# A nanobody against a Sesamum Myb/SANT-like protein

The only tryptophan of the target, a Myb/SANT-like domain-containing protein from Sesamum, lay on a strand in an otherwise largely helical binding site. The starting nanobody met this site with its CDR loops and part of its framework.

Target sequence: MANVVPGYRGNGEFQFLKMMAEEVEKGYIPGSTFRPESQVYVFRKFRAAFGAIYSDRFLRSRFKHLKKRYQEFSELLNQEGIYWNKKHNVVYGNETILRAKYRARFRNGVYIGEENFDLMCQIFESGVTFE

Starting nanobody: QVQLVESGGGLVQTGDSLRLSCAASGRTRSIRVMGWFRQAPGKERELVAAILVLIEKTYYADFAKGRFTISRDNAKNMLYLRMSSLKPEDTAVYYCAAYGREFGRGGFTIYNYWGQGTQVTVSS

Co-folded model of the target and the binder:
């Protein structure tokens, strides 16, 4: 997988997610927690910690990519007969569904769940409005 | 598609404890956030506490911290709010709420569900 910014994969992604989740934690209000002001603050903080190479365009692309990964895994977990072991981060259940939709995550005899999904939940589930 | 039914409200005295329950039924697998809101007469509805269902992360309004505990029984699809050290200003109708996400024909759909509310009255 191509990455034009060295070091982002793995630790960089985790730190980006962590910084966003920390911003959400400051004042949880469903529907308003990750506002444009908070995004600007997080992007600036990340660049200060990891370097100016991380442009706003790159970080917005990564945010969008992370949101899509959250949605895809969340949708997988909506499937009847699919279960997630949070402690070990493995997905199990209906093998037909897993082979059709989740084969790429089969490693060493198990289906591996989304890494850092706990942080993704904190970030992407906070934008809900209870109307 | 999801129904929420609250119970456990009532009249109590300052300093008492009370546990509210919310039974969720229907297509509950898509629920991602559950919470308790309250509304006193003449005031806007306000968040009391919320829980992220998949990871069990909880959030509390400032007035609830240290006094209220939100919890969930996944097997029974029950949401709870344990309220302790109750004060007259906690008098309100308490609502159970749920937020779900579902990918549909027209893209990603977010929907909310509300219970009918249960009255909590705290006398001096």
């Amino acid at each position: 997988m191509a990455n034009v910014v060295p070091g982002y994969r793995g630790n960089g992604e985790f730190q980006f997610l962590k910084m966003m989740a920390e911003e959400v934690e400051k004042g949880y209000i469903p529907g308003s927690t990750f506002r444009p002001e908070s995004q600007v603050y997080v992007f600036r903080k990340f660049r200060a910690a990891f370097g100016a190479i991380y442009s706003d365009r790159f970080l917005r692309s990564r945010f969008k990519h992370l949101k899509k990964r959250y949605q895809e895994f969340s949708e997988l977990l909506n499937q009847e007969g699919i279960y997630w072991n949070k402690k070990h981060n493995v997905v199990y259940g209906n093998e037909t569904i897993l082979r059709a939709k989740y084969r790429a995550r089969f490693r060493n005899g198990v289906y591996i769940g989304e890494e850092n999904f706990d942080l993704m939940c904190q970030i992407f589930e906070s934008g809900v409005t209870f109307e | 598609q999801v129904q929420l039914v609250e119970s456990g409200g009532g009249l109590v005295q300052t300093g008492d404890s009370l546990r509210l329950s919310c039974a969720a039924s229907g297509r509950t697998r898509s629920i991602r956030v559950m919470g308790w809101f309250r509304q006193a007469p003449g005031k806007e509805r306000e968040l009391v506490a919320a829980i992220l269902v998949l990871i069990e992360k909880t959030y509390y309004a400032d007035f609830a911290k240290g006094r209220f505990t939100i919890s969930r029984d996944n097997a029974k699809n029950m949401l709870y709010l344990r309220m302790s050290s109750l004060k007259p200003e906690d008098t309100a109708v308490y609502y159970c709420a749920a937020y779900g996400r579902e990918f549909g024909r027209g893209g990603f759909t977010i929907y909310n569900y509300w219970g009918q509310g249960t009255q909590v009255t705290v006398s001096s």

Nothing was measured in a laboratory: all structures and outcomes were computed. Each step made several swaps in the parent, the best nanobody so far. Residues are numbered sequentially along each chain, not by an antibody scheme.

## CDR2 and the helix around target C121

In the first step, the L52W, L54Y and F103I swaps were predicted to hurt binding severely. In the parent, L52 had rested against target Q122, L54 against target F117 and C121, and F103 against target E75. The variant could not be placed reliably. Aromatic rings may have crowded the helix where the CDR2 leucines had fitted.

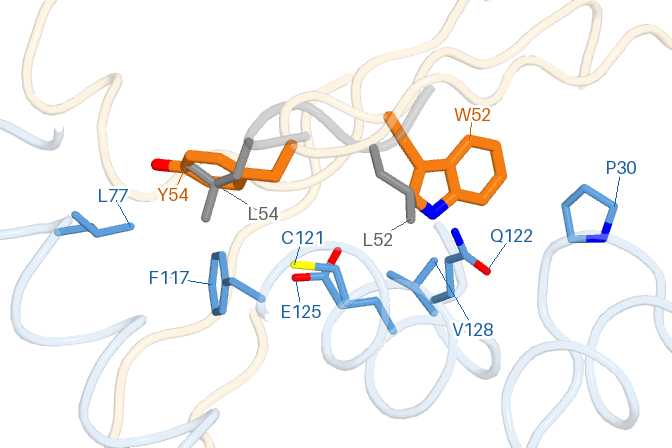
Binder swaps L54Y and L52W near target F117, C121 and Q122, with old side chains gray, new ones orange and target residues blue. Here and below, any dashes link polar atoms that lie close in one sampled model; the text goes by what most predictions agree on, which may be fewer bonds.

The I55L, Y59V and Y99H variant showed greatly reduced binding in the prediction. Binder I55 had nestled among target W84, D118 and C121, while Y59 had covered target E25 and Y28, and Y99 target V128 and F130. No dependable pose emerged. Altered branching at position 55 or the smaller replacements for the tyrosines could have spoiled the fit.

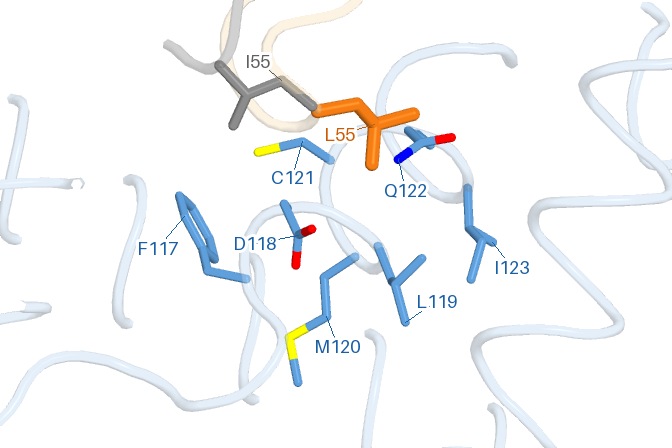
Binder I55L, laid onto the parent's pose, near target D118, C121 and Q122.

The parent was next changed by V33Q, I55S and F103K, and a large predicted impairment followed. Binder V33 in CDR1 had only grazed target Y28 and E125, whereas the binder's I55 and F103 had supplied nonpolar packing. Polar replacements plausibly suited these surfaces less well, although the complex was too uncertain to show how. The starting design remained the parent.

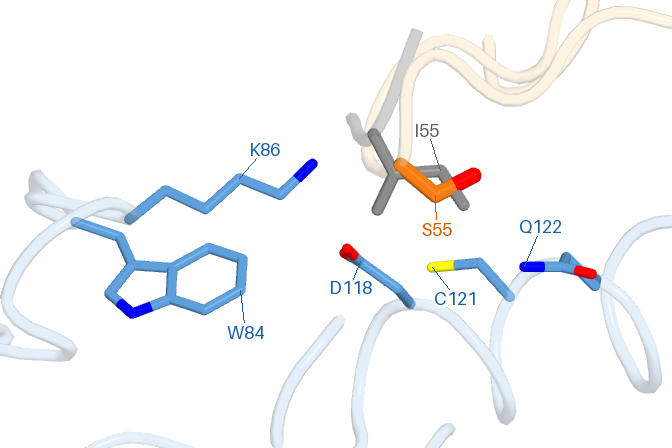
Binder I55S beside target W84, K86, D118 and C121.

## CDR3 and its neighbouring loops

Evaluating Y99V, R101I and R105K, all in CDR3, gave a tighter predicted binder than the parent. Binder R101 had touched target Y70 and hydrogen-bonded to target N78 and the F124 backbone; the isoleucine instead lay along target S74, E75 and N78. Binder V99 gave up the tyrosine's contacts, and K105 just reached target K67.

The pose shifted, bringing binder F108 against target E125, while binder R32 lost its hydrogen bond to target N78. The rearranged fit may have outweighed the lost bonds, but no single swap could be credited. This variant became the parent.

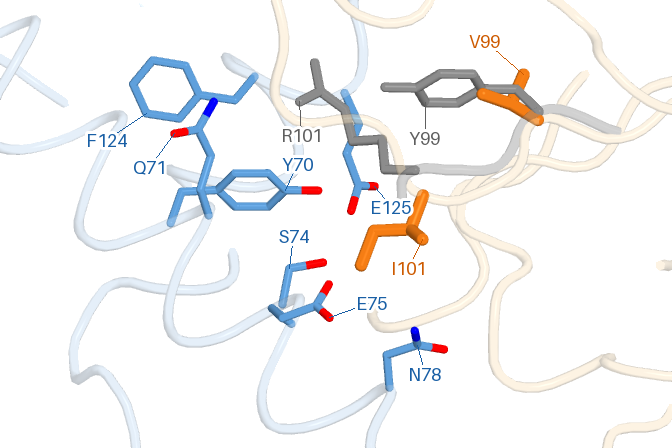
Binder R101I and Y99V, with target Y70, S74, E75 and N78.

The R29Q, L52K and K57S swaps hurt predicted binding badly, leaving no credible pose. Binder R29 in CDR1 had hydrogen-bonded to the backbone of target L77, Q79 and I82, a span that the shorter glutamine would struggle to cover. Lysine put a charge where binder L52 had met target C121 and Q122, and serine could not preserve the salt bridge from binder K57 to target E25. Any of these could have contributed.

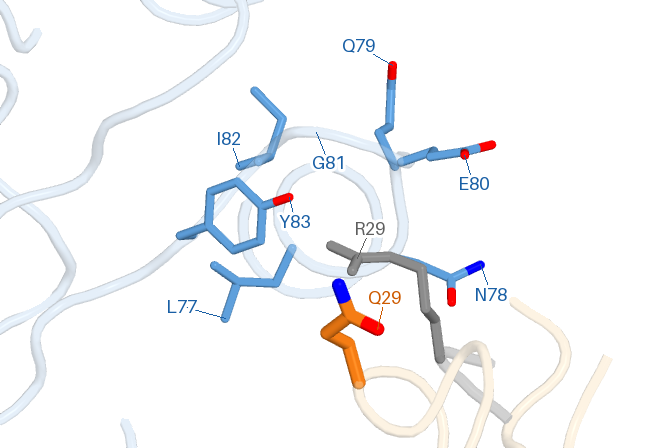
Binder R29Q beside the target segment from L77 to Y83.

The I101K, F103Y and G104H variant showed reduced binding in the model. Binder K101 only brushed target E75, abandoning the isoleucine's packing, and position 103 made no lasting contact before or after. Binder H104 reached target E125 and G127, but F108 came away from target Y70 and E125. The new contacts apparently did not repay the losses, and the parent was kept.

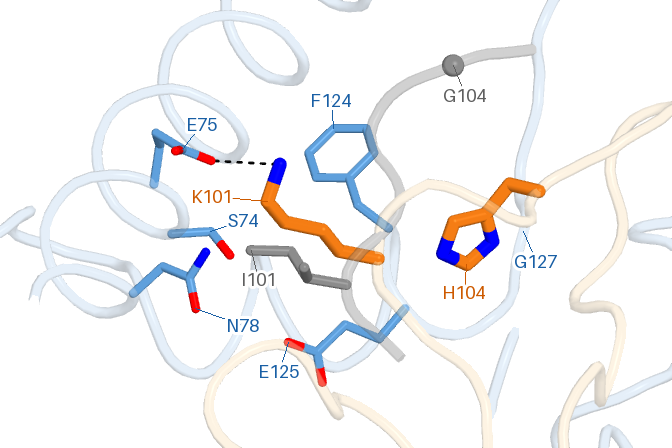
Binder I101K and G104H, with target E75, N78, E125 and G127.

The parent was then changed by V99F, G107S and N112D, and predicted binding was enhanced. Unlike the valine, binder F99 reached target P30, a favorable pairing of aromatic and proline rings. Binder position 107 moved from the edge of target G127 to form a backbone hydrogen bond with target Q71, while position 112 stayed out of steady contact.

The pose shifted again: binder F37 also met target P30, and binder I101 left target S74, E75 and N78. Better enclosure of the proline may have helped, though no swap was tested alone. All three were carried forward.

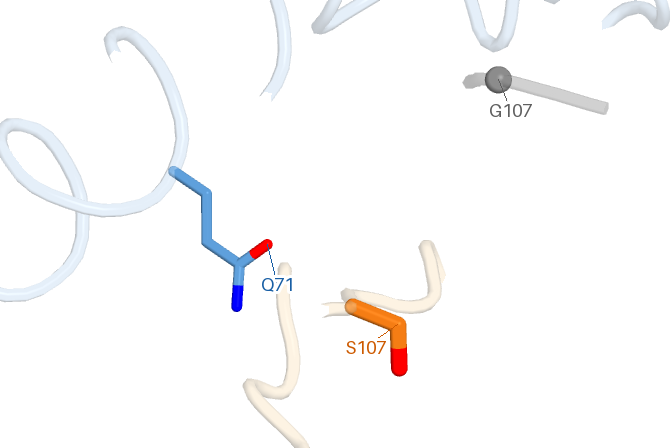
Binder G107S near target Q71, with the old binder laid onto the new pose.

## CDR1 and the target backbone near N78

Testing R32M, I55V and Y59F produced a far looser predicted binder than the parent. Binder M32 still touched target E125 but lacked the arginine's hydrogen bonds to target S74. The shorter V55 kept target D118 and C121 but lost W84 and K86, whereas binder F59 preserved the tyrosine's packing. Binder R29 also lost part of its hold, suggesting that both CDR1 and CDR2 had loosened.

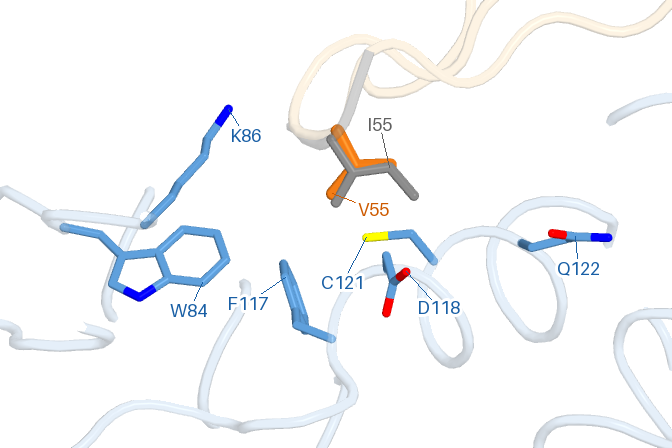
Binder I55V among target W84, K86, D118 and C121.

The R29S, G106P and S107A swaps were computed to hurt binding greatly. Binder R29 had bonded to the backbone of target L77, N78, Q79 and I82, as suits a long side chain rich in hydrogen-bond donors; serine scarcely reached target N78. Binder P106 and A107 only skimmed target Q71, and the backbone bond from position 107 disappeared. Loss of the arginine network was a likely cause, though proline may also have distorted CDR3.

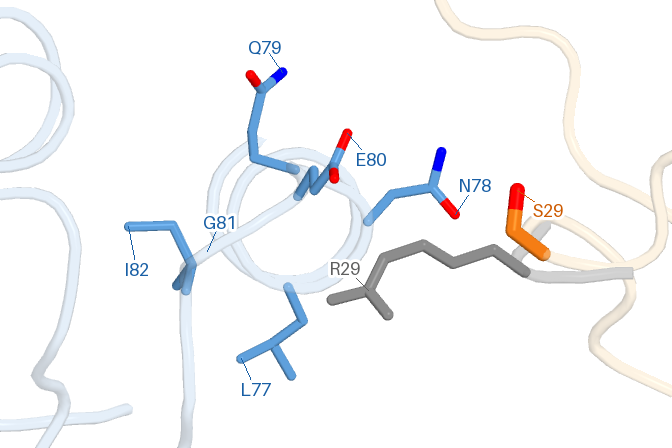
Binder R29S beside target L77, N78, Q79 and I82.

The R29W, L54V and F108W variant showed reduced predicted binding. Binder W29 lay against target N78 and E80 but hydrogen-bonded only to the backbone of the former. Binder V54 traded target F117 and C121 for W84 and K86, and binder W108 added target F124 and a hydrogen bond to target Q71. These gains seemingly fell short of replacing the old contacts.

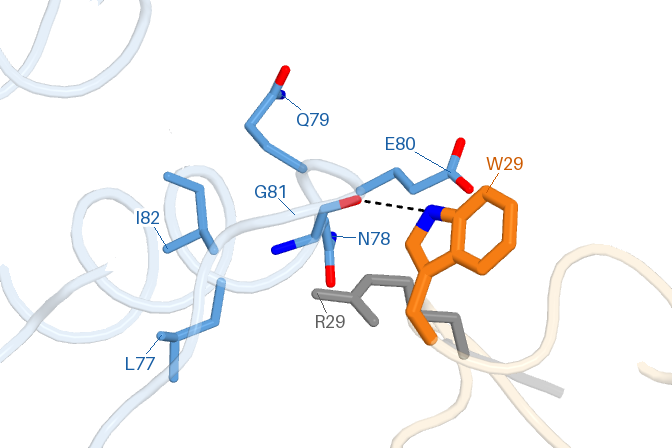
Binder R29W near target N78, Q79 and E80.

## The surfaces around target P30 and Q71

When the parent was changed by F99Y, G104S and Y111I, predicted binding was impaired. Binder Y99 still sat on target P30, and position 111 had no stable contact in either form. Binder S104 lost the glycine's backbone hydrogen bond to target Q71, but so small a difference did not clearly explain the result.

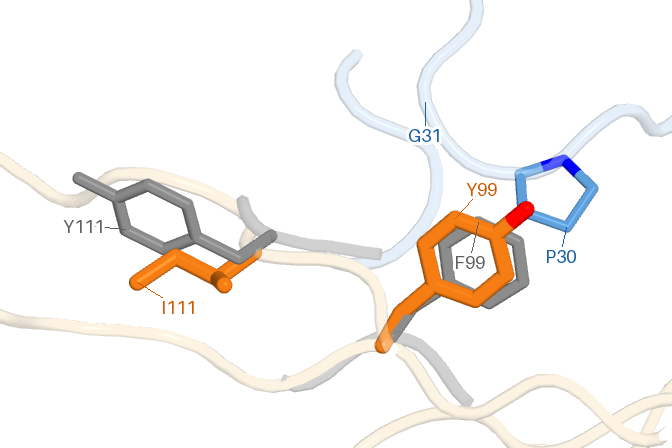
Binder F99Y and Y111I, with target P30 and G31.

Evaluation of R29F, L54F and F99L yielded a binder expected to be much looser than the parent, with no trustworthy pose. A phenylalanine side chain could not donate the hydrogen bonds of binder R29. The other swaps added bulk beside target F117 and C121 and removed the ring facing target P30, so the damage may have been shared.

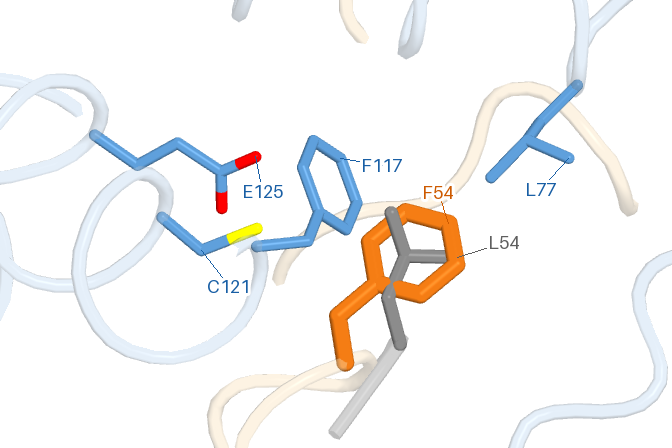
Binder L54F near target L77, F117 and C121.

The L52G, Y59F and S107R swaps sharply hurt modelled binding, and the nanobody's placement became uncertain. Glycine removed the side chain that had met target C121 and Q122, and phenylalanine removed a hydroxyl near target E25 and Y28. Arginine added bulk and charge beside target Q71. Either a cavity at CDR2 or crowding at CDR3 could have been responsible.

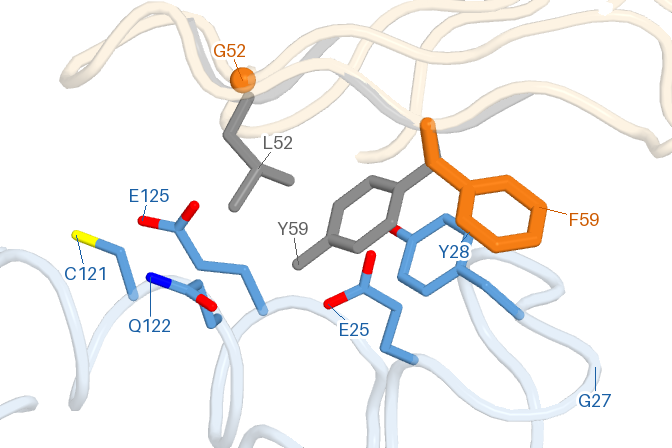
Binder Y59F and L52G, laid onto the parent's pose, with target E25, Y28, C121 and Q122.

The K105R, S107G and D112S variant showed essentially unchanged predicted binding. Binder positions 105 and 112 still made no persistent contact, and G107 kept the backbone bond to target Q71, which evidently needed no serine side chain. Binder G104 lost its own bond to that residue, suggesting that this bond was dispensable. The parent was retained.

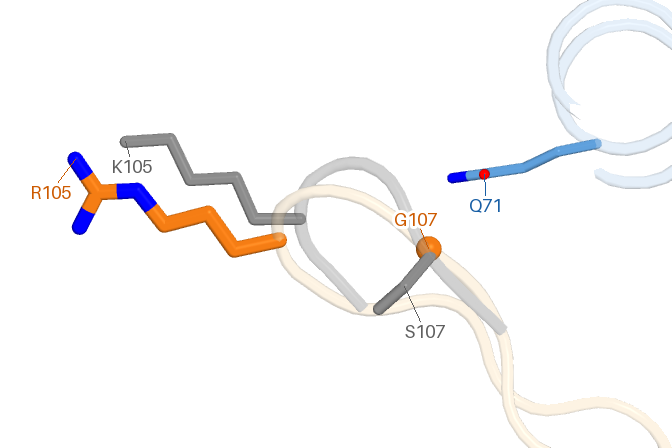
Binder S107G and K105R, with target Q71.

The parent was changed by R29F, F99V and F108Y, and a severe predicted impairment followed. No reliable complex was obtained. The swaps removed the arginine network and the ring on target P30, and added a hydroxyl where binder F108 had met target K67, Y70 and Q71. Because an earlier parent had carried V99, the lost arginine was a stronger suspect.

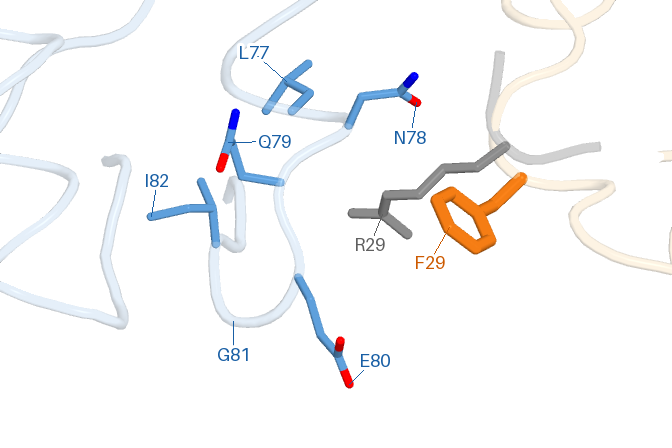
Binder R29F beside the target segment from L77 to I82.

## The whole interface

The best design came from the seventh step and differed from the start by Y99F, R101I, R105K, G107S and N112D, all in CDR3. It was predicted to bind far better than the starting nanobody, with a confidently modelled interface.

Final nanobody: QVQLVESGGGLVQTGDSLRLSCAASGRTRSIRVMGWFRQAPGKERELVAAILVLIEKTYYADFAKGRFTISRDNAKNMLYLRMSSLKPEDTAVYYCAAFGIEFGKGSFTIYDYWGQGTQVTVSS

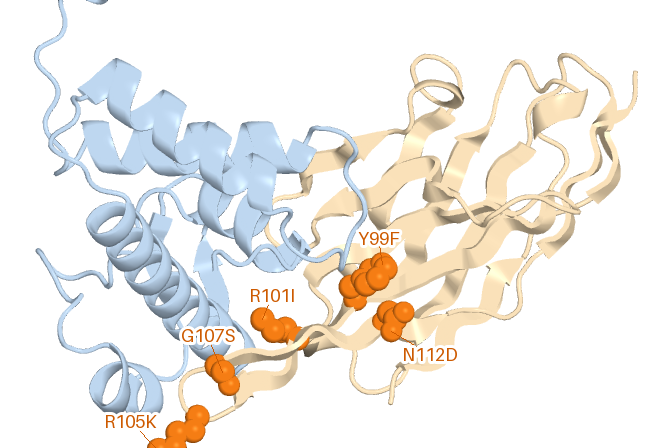
The final complex, with the target pale blue, the binder pale orange and side chains that differ from the start as orange spheres.

Since swaps always came in groups, preferences at single positions remained inferences. In CDR1, the predictions favored arginine at position 29, bonding to the target backbone between L77 and I82, and at position 32, bonding to target S74. In CDR2, they favored the medium-sized aliphatic residues L52, L54 and I55 over the target surface around W84 and C121. These were flanked by salt bridges from binder E56 and K57 to target K86 and E25, and by binder Y59 on target Y28.

In CDR3, the favored arrangement put F99 on target P30 and the nonpolar I101, F103 and F108 along the target helix from K67 to N78. Binder positions 105, 107 and 112 tolerated modest changes. The combinations to avoid, by these predictions, were those that replaced the CDR1 arginines, altered the size, shape or polarity of the CDR2 aliphatic residues, or introduced positive charge at binder positions 101, 103 or 107.